# A nanobody against Arabidopsis RPB15.9

The binder, a 118-residue nanobody, covers a mostly helical surface of RPB15.9 from Arabidopsis, where hydrophobic side chains lie among charged and polar ones. All structures and binding outcomes described here are computed rather than measured.

Target sequence: MSGEEEENAAELKIGDEFLKAKCLMNCEVSLILEHKFEQLQQVSEDPMNQVSQVFEKSLQYVKRFSRYKNPDAVRQVREILSRHQLTEFELCVLGNLCPETVEEAVAMVPSLKTKGRAHDDEAIEKMLNDLSLVKRFE

Starting nanobody: QVQLVESGGGLVQPGGSLRLSCVDSRSISDAYRMNWYRQAPGKERELVAALLIGGLTYYADSVKGRFTISRDNAKNTVYLQMRDLKPEDTAVYYCNLKLFDPSLENPWGQGTQVTVSS

Structure prediction before any mutation:
Amino acid sequence: MSGEEEENAAELKIGDEFLKAKCLMNCEVSLILEHKFEQLQQVSEDPMNQVSQVFEKSLQYVKRFSRYKNPDAVRQVREILSRHQLTEFELCVLGNLCPETVEEAVAMVPSLKTKGRAHDDEAIEKMLNDLSLVKRFE
Amino acid sequence: QVQLVESGGGLVQPGGSLRLSCVDSRSISDAYRMNWYRQAPGKERELVAALLIGGLTYYADSVKGRFTISRDNAKNTVYLQMRDLKPEDTAVYYCNLKLFDPSLENPWGQGTQVTVSS
């Protein structure tokens, strides 16, 4: 008899402390870091002395992996995803990885199909279509 | 040790333009920040422009709107395009890189003179 339970990704077993965390998509972090840099330039006597290597590498990473660049598009993506009763973690996985099909979305976020949730294939497909329109008109 | 070579300085009349170049013998991709400093006679060295690895730029207030920093990775070159030059821009201009590897000293060039006078 095994002493360890087999993990089931559909149950989203990522620890209770992470289920309640506020999560940001890479594109949202990118805008926040850019805004922080702008603020630093306005208020600091020596702004470049206050910019660390960690800040610069973090900005490079999130800009490279941002799927949306326009601030209005980023806001629209958050609004679209927020209407679908997603946890913050689920929202950010979908916003960062941008699945193109229902099958991809469920593979990336198996918890969408947890019993009792309202994420049938039609709902997921509509969500993905709405996101693709934001990307097309970004 | 990495050697940086600045060029493009010279004598120019007020309102004129110059483009400074800084060539790195190795690769500017080893750096997370590229800087242009200047030092006028009797003055402290001051940062005039910086290019961050994420693409953001910084400019000192005295040059904002007139100077543009950029790079060309294929040529291992960092540029400073200077427009609407003024006598107070007269200085030796130095490029400097901040390297990813903290065990290495951040390199400086020998400088290129810019003189703005009529």

Numbering is sequential along each chain and follows no antibody scheme. The target's helices contribute F37, P47, M48, F55 and L59, along with the polar E34, Q41, Q53, E56, K57, Q60 and K63. Its V51 and S52 lie in a loop. Each trial makes one or more replacements in the current lead, which at first is the starting nanobody.

## Trial 1: L52F+L99H

Were the binder to take on L52F+L99H, the predicted result would be a large loss of binding, with no reliable placement on the target. In the lead, CDR2 residue L52 rests against target F37, M48 and E56, while L99 in CDR3 only grazes target Q53. A rigid ring at 52 may crowd its neighbors, but this pair cannot separate the two effects. Neither replacement is kept.

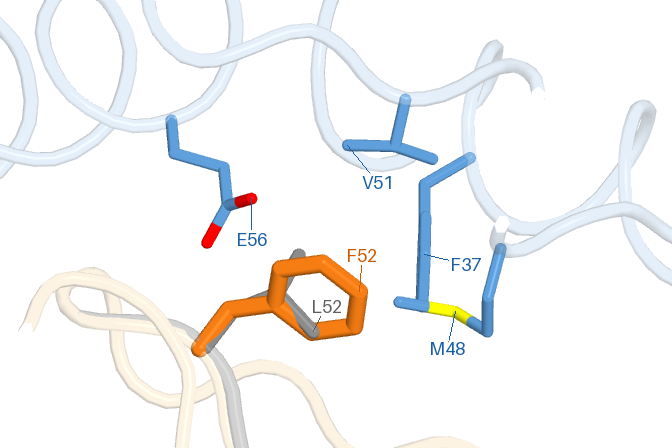
L52F overlaid on the lead's pose near target F37, M48, V51 and E56, with the old side chain gray, the new one orange and target residues blue. Here and below, any dashes link polar atoms that lie close in one sampled model; the text goes by what most predictions agree on, which may be fewer bonds.

## Trial 2: R33F

With R33F in place, the binder is predicted to bind far worse, and its position becomes uncertain. R33 in CDR1 hydrogen-bonds to the backbone of target M48 and V51, lies against target M48 and E56, and forms a salt bridge with that glutamate. Phenylalanine offers bulk but neither charge nor side-chain hydrogen bonds, which probably explains the loss. R33 stays.

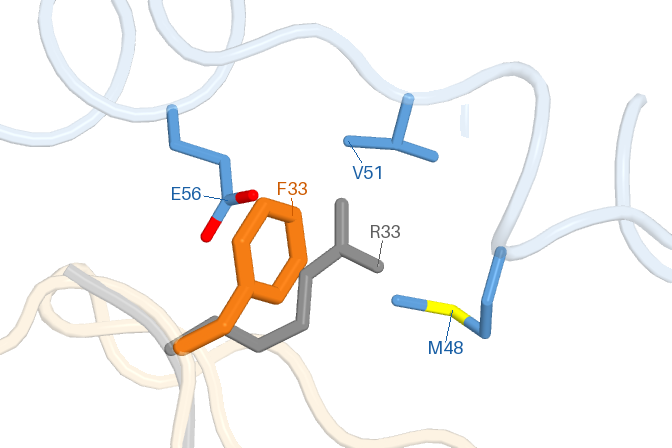
R33F overlaid on the lead's pose, with target M48, V51 and E56.

## Trial 3: L56I

In predicted binding, the L56I variant is severely impaired, and no dependable complex emerges. The binder's L56, in CDR2, nestles against target E34, F37 and L59. Isoleucine is just as large and hydrophobic but branches closer to the backbone, so shape seems to matter here beyond greasiness. The lead is unchanged.

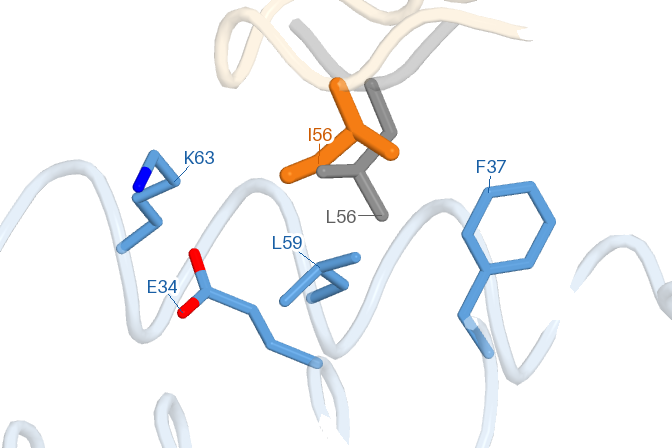
L56I with target E34, F37, L59 and K63.

## Trial 4: L52Y

The L52Y variant is expected to bind much less avidly than the current lead, with no convincing binding mode. Tyrosine puts a broad ring and a hydroxyl where leucine fits among target F37, M48 and E56. The space may be too tight for it, and the binder keeps L52.

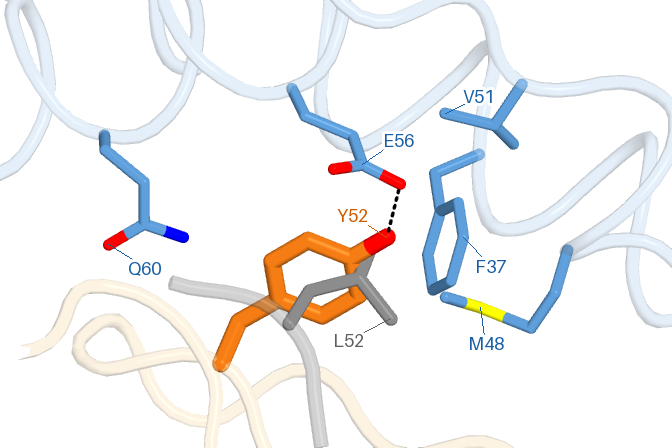
L52Y with target F37, M48, V51, E56 and Q60.

## Trial 5: R33T

According to the structural model, R33T sharply decreases binding and leaves the docking unresolved. Threonine can hydrogen-bond, but it is probably too short to reach the backbone of target M48 and V51 or to cover M48 as arginine does. It also has no charge to offer target E56. The replacement is dropped.

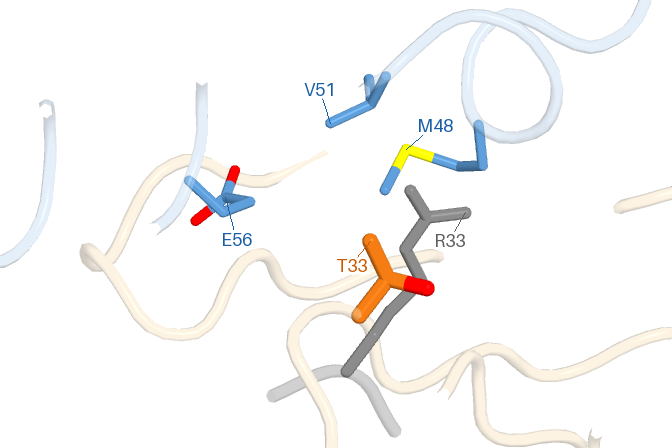
R33T with target M48, V51 and E56.

## Trial 6: L52F

Computed for L52F alone: much weaker binding, without a trustworthy pose. This replacement is therefore enough to produce a loss like that in trial 1, although the effect of L99H remains unknown. Since phenylalanine has no hydroxyl, ring shape is the likelier shared reason that it and tyrosine fit poorly beside target F37 and M48. The lead stands.

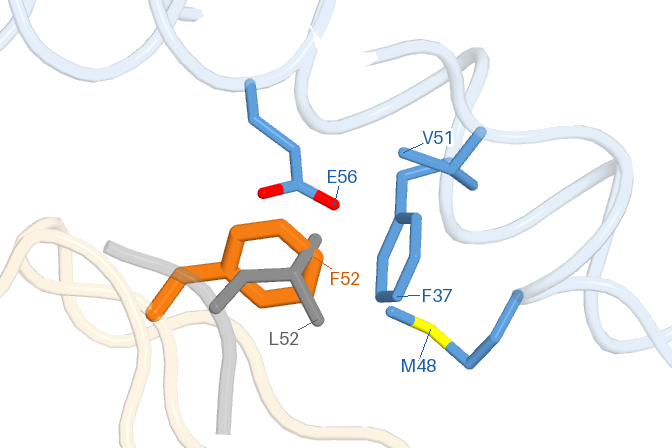
L52F with target F37, M48, V51 and E56.

## Trial 7: Y58M+Y59H

Taking on Y58M+Y59H would bring a large predicted loss of binding, with no settled position for the binder. Its Y58, in CDR2, lies against target P47 and M48, whereas its Y59 only brushes target Q41. Aromatic rings pack well on proline and methionine, and a flexible methionine may be a poor substitute. Y59H could also contribute, and both are discarded.

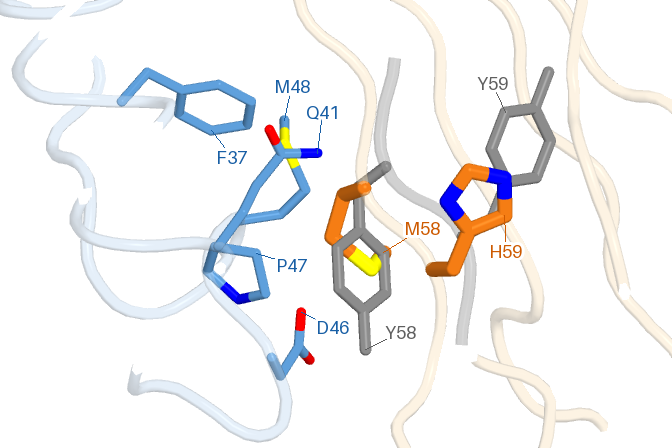
Y58M+Y59H with target F37, Q41, D46, P47 and M48.

## Trial 8: L52T+Y58T

With L52T+Y58T in place, the binder is expected to bind far worse, and the model cannot place it with confidence. The binder's L52 and Y58 both touch target M48, and between them also cover target F37 and P47. Two small, polar threonines would likely leave this hydrophobic patch poorly covered, though their shares of the loss are unknown. Neither is carried forward.

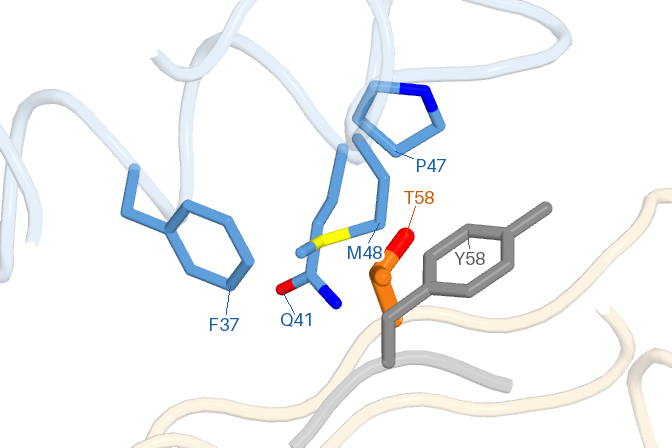
Y58T with target F37, Q41, P47 and M48.

## Trial 9: R33K+Y59K

Binding-wise, the R33K+Y59K variant is predicted to be heavily impaired, and its pose is unreliable. Lysine keeps the positive charge at 33 but lacks arginine's flat group of hydrogen-bond donors, which meets the backbone of target M48 and V51. Charge alone may not suffice. However, the second lysine, near target Q41, prevents a firm conclusion. The lead stays as it is.

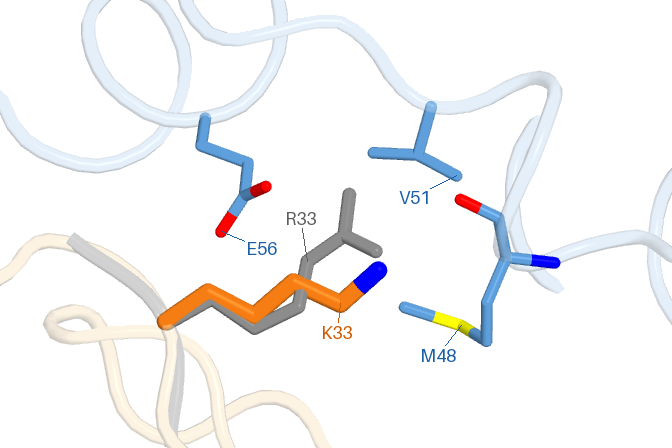
R33K overlaid on the lead's pose, with target M48, V51 and E56.

## Trial 10: Y32F+G54F

The Y32F+G54F variant is predicted to bind far less avidly than the current lead, with no credible arrangement of the complex. Y32 in CDR1 leans on target Q53 and E56, and the backbone of G54 in CDR2 hydrogen-bonds to target K63. Losing a hydroxyl at 32 is the milder change, while a large ring at 54 could clash or distort the loop. Neither is tested alone, and neither is kept.

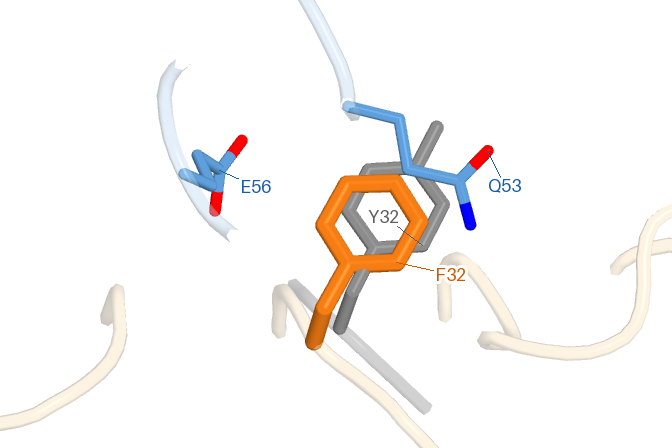
Y32F with target Q53 and E56.

## Trial 11: L52N+L56H

The structural model has L52N+L56H greatly decreasing binding and finds no secure pose. The two binder leucines share target F37, with L52 also reaching target M48 and L56 reaching target L59. Asparagine and histidine change their shapes and bring polar groups to this hydrophobic surface, so either could be responsible. Both leucines remain.

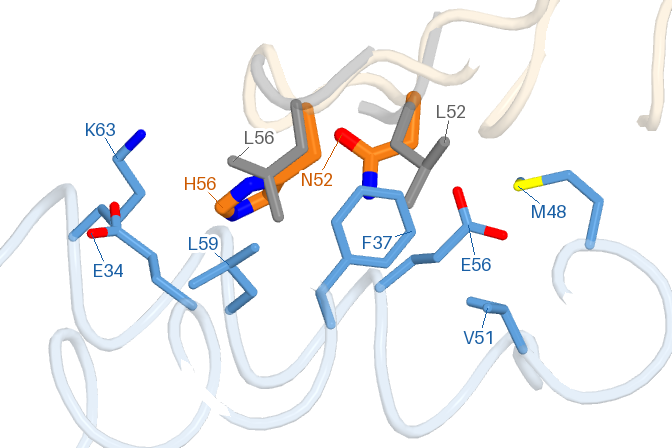
L52N+L56H overlaid on the lead's pose, with target E34, F37, M48, V51, E56, L59 and K63.

## Trial 12: Y58V

Computed for Y58V: far weaker binding, and an uncertain placement. Valine is hydrophobic but probably too small to span target P47 and M48. This single replacement supports the inference from the methionine and threonine variants that position 58 benefits from a broad ring. Y58 is retained.

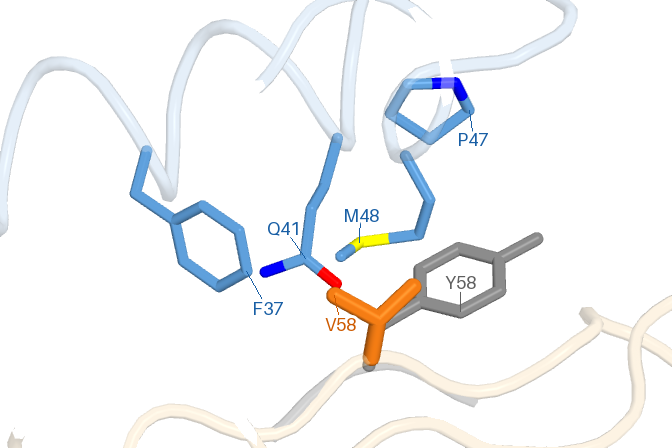
Y58V overlaid on the lead's pose, with target F37, Q41, P47 and M48.

## Trial 13: L56Q

Were the binder to carry L56Q, the expected result would be a steep loss of binding, with no well-defined complex. Glutamine sets a polar amide where leucine meets target F37 and L59, and nearby target E34 apparently offers no compensation. Together with L56I, this suggests that both leucine's shape and its nonpolar character count. The lead is unchanged.

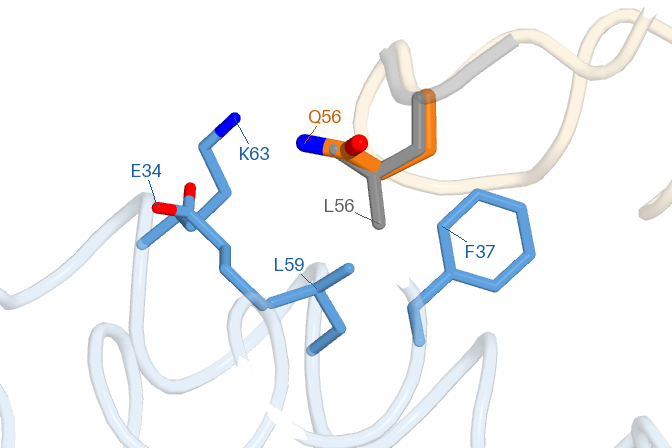
L56Q overlaid on the lead's pose, with target E34, F37, L59 and K63.

## Trial 14: Y32W+T57Y

With Y32W+T57Y in place, the binder is predicted to bind the target better. W32 keeps tyrosine's contacts with target Q53 and E56 and extends to target S52. Binder position 57, in CDR2, only skims target F37 and Q41 with either side chain. Elsewhere, the binder's I53 gains a backbone hydrogen bond to target E56 and a contact with target K57. The larger ring at 32 is a plausible cause, but the trial does not isolate it. This variant becomes the current lead.

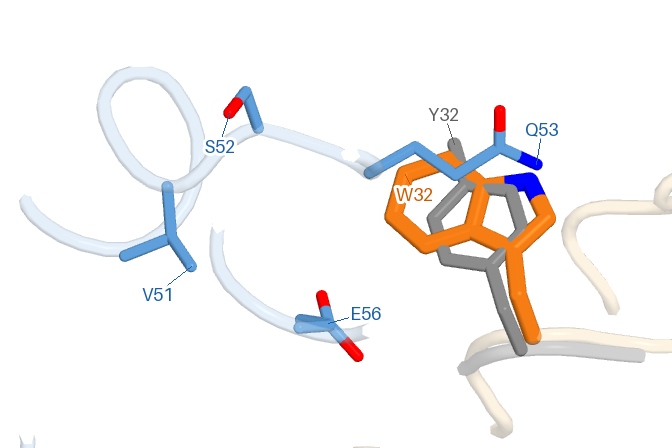
Y32W with target V51, S52, Q53 and E56.

## Trial 15: G54S

In modelled binding, the G54S variant is improved. Serine preserves the backbone hydrogen bond to target K63, adds backbone and side-chain hydrogen bonds to target E56, and touches target L59. Its small hydroxyl-bearing side chain seems to suit a spot where phenylalanine may have been too bulky.

Other contacts shift too. F100 in CDR3 now packs against target Q53 and bonds to it through its backbone. The binder's I53 loses contact with target K57, and its R33 gives up both the bond to target V51 and the salt bridge to target E56. That salt bridge thus appears dispensable in this setting. G54S joins the lead.

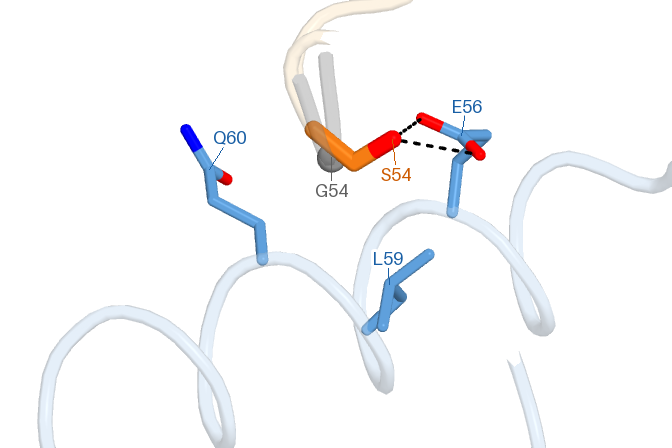
G54S with target E56, L59 and Q60.

## Trial 16: I53P+Y57T

The I53P+Y57T variant is expected to bind more avidly than the current lead. P53 in CDR2 rests on target E56, giving up isoleucine's backbone hydrogen bond to that residue and its contact with target Q60. Y57T restores the original threonine, still at the margin of target F37 and Q41. The binder's L56 gains target F55, while its L52 loses target M48.

These contacts do not readily explain the gain. Proline may steady the loop, but the two effects cannot be separated. Both replacements are kept.

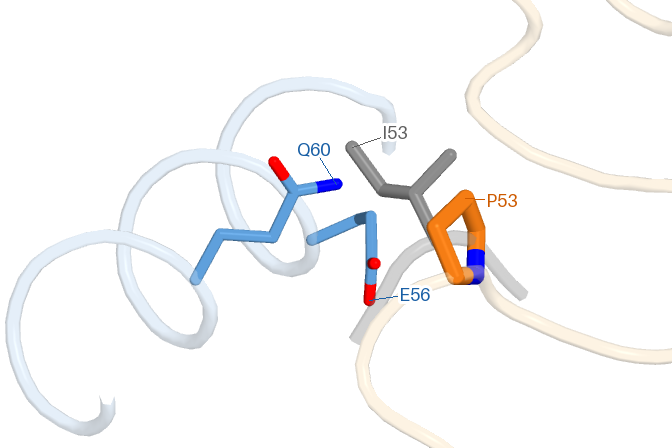
I53P with target E56 and Q60.

## The resulting design

The best design overall carries Y32W+I53P+G54S. It is predicted to bind far better than the starting nanobody, although confidence in its modelled interface is only moderate.

Final nanobody: QVQLVESGGGLVQPGGSLRLSCVDSRSISDAWRMNWYRQAPGKERELVAALLPSGLTYYADSVKGRFTISRDNAKNTVYLQMRDLKPEDTAVYYCNLKLFDPSLENPWGQGTQVTVSS

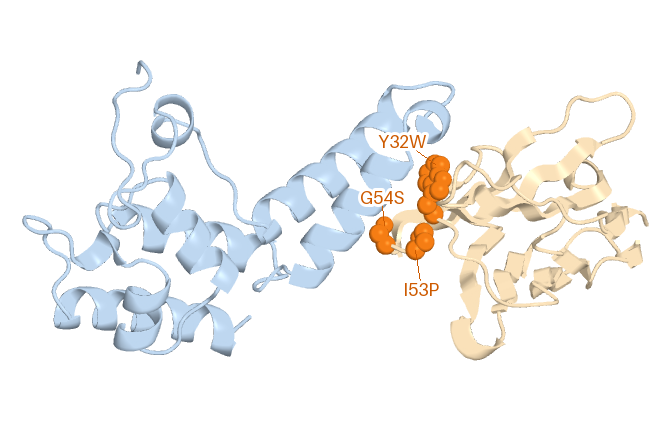
The whole final complex, with the target pale blue, the binder pale orange and the side chains that differ from the start as orange spheres.

## What the target wants from a binder

The predictions favor closely fitted hydrophobic side chains over the target's nonpolar patch. That means leucine at binder 52 against target F37, leucine at 56 against target F37, F55 and L59, and tyrosine at 58 across target Q41, P47 and M48. They also favor arginine at 33, which still packs on target M48 and hydrogen-bonds to its backbone, with framework L47 touching the same methionine.

Around target E56, the clearest predicted gain comes from a small hydrogen-bonding serine at binder 54. Tryptophan at 32, covering target V51, S52, Q53 and E56, and proline at 53 are also favored, though each is tested only alongside a change at 57. The binder's F100, never varied, covers target Q53 and K57.

The predictions argue against rings at binder 52, isoleucine or polar side chains at 56, a small side chain at 58, and replacing R33. Evidence against bulk at 54 is weaker, since it comes from a paired trial.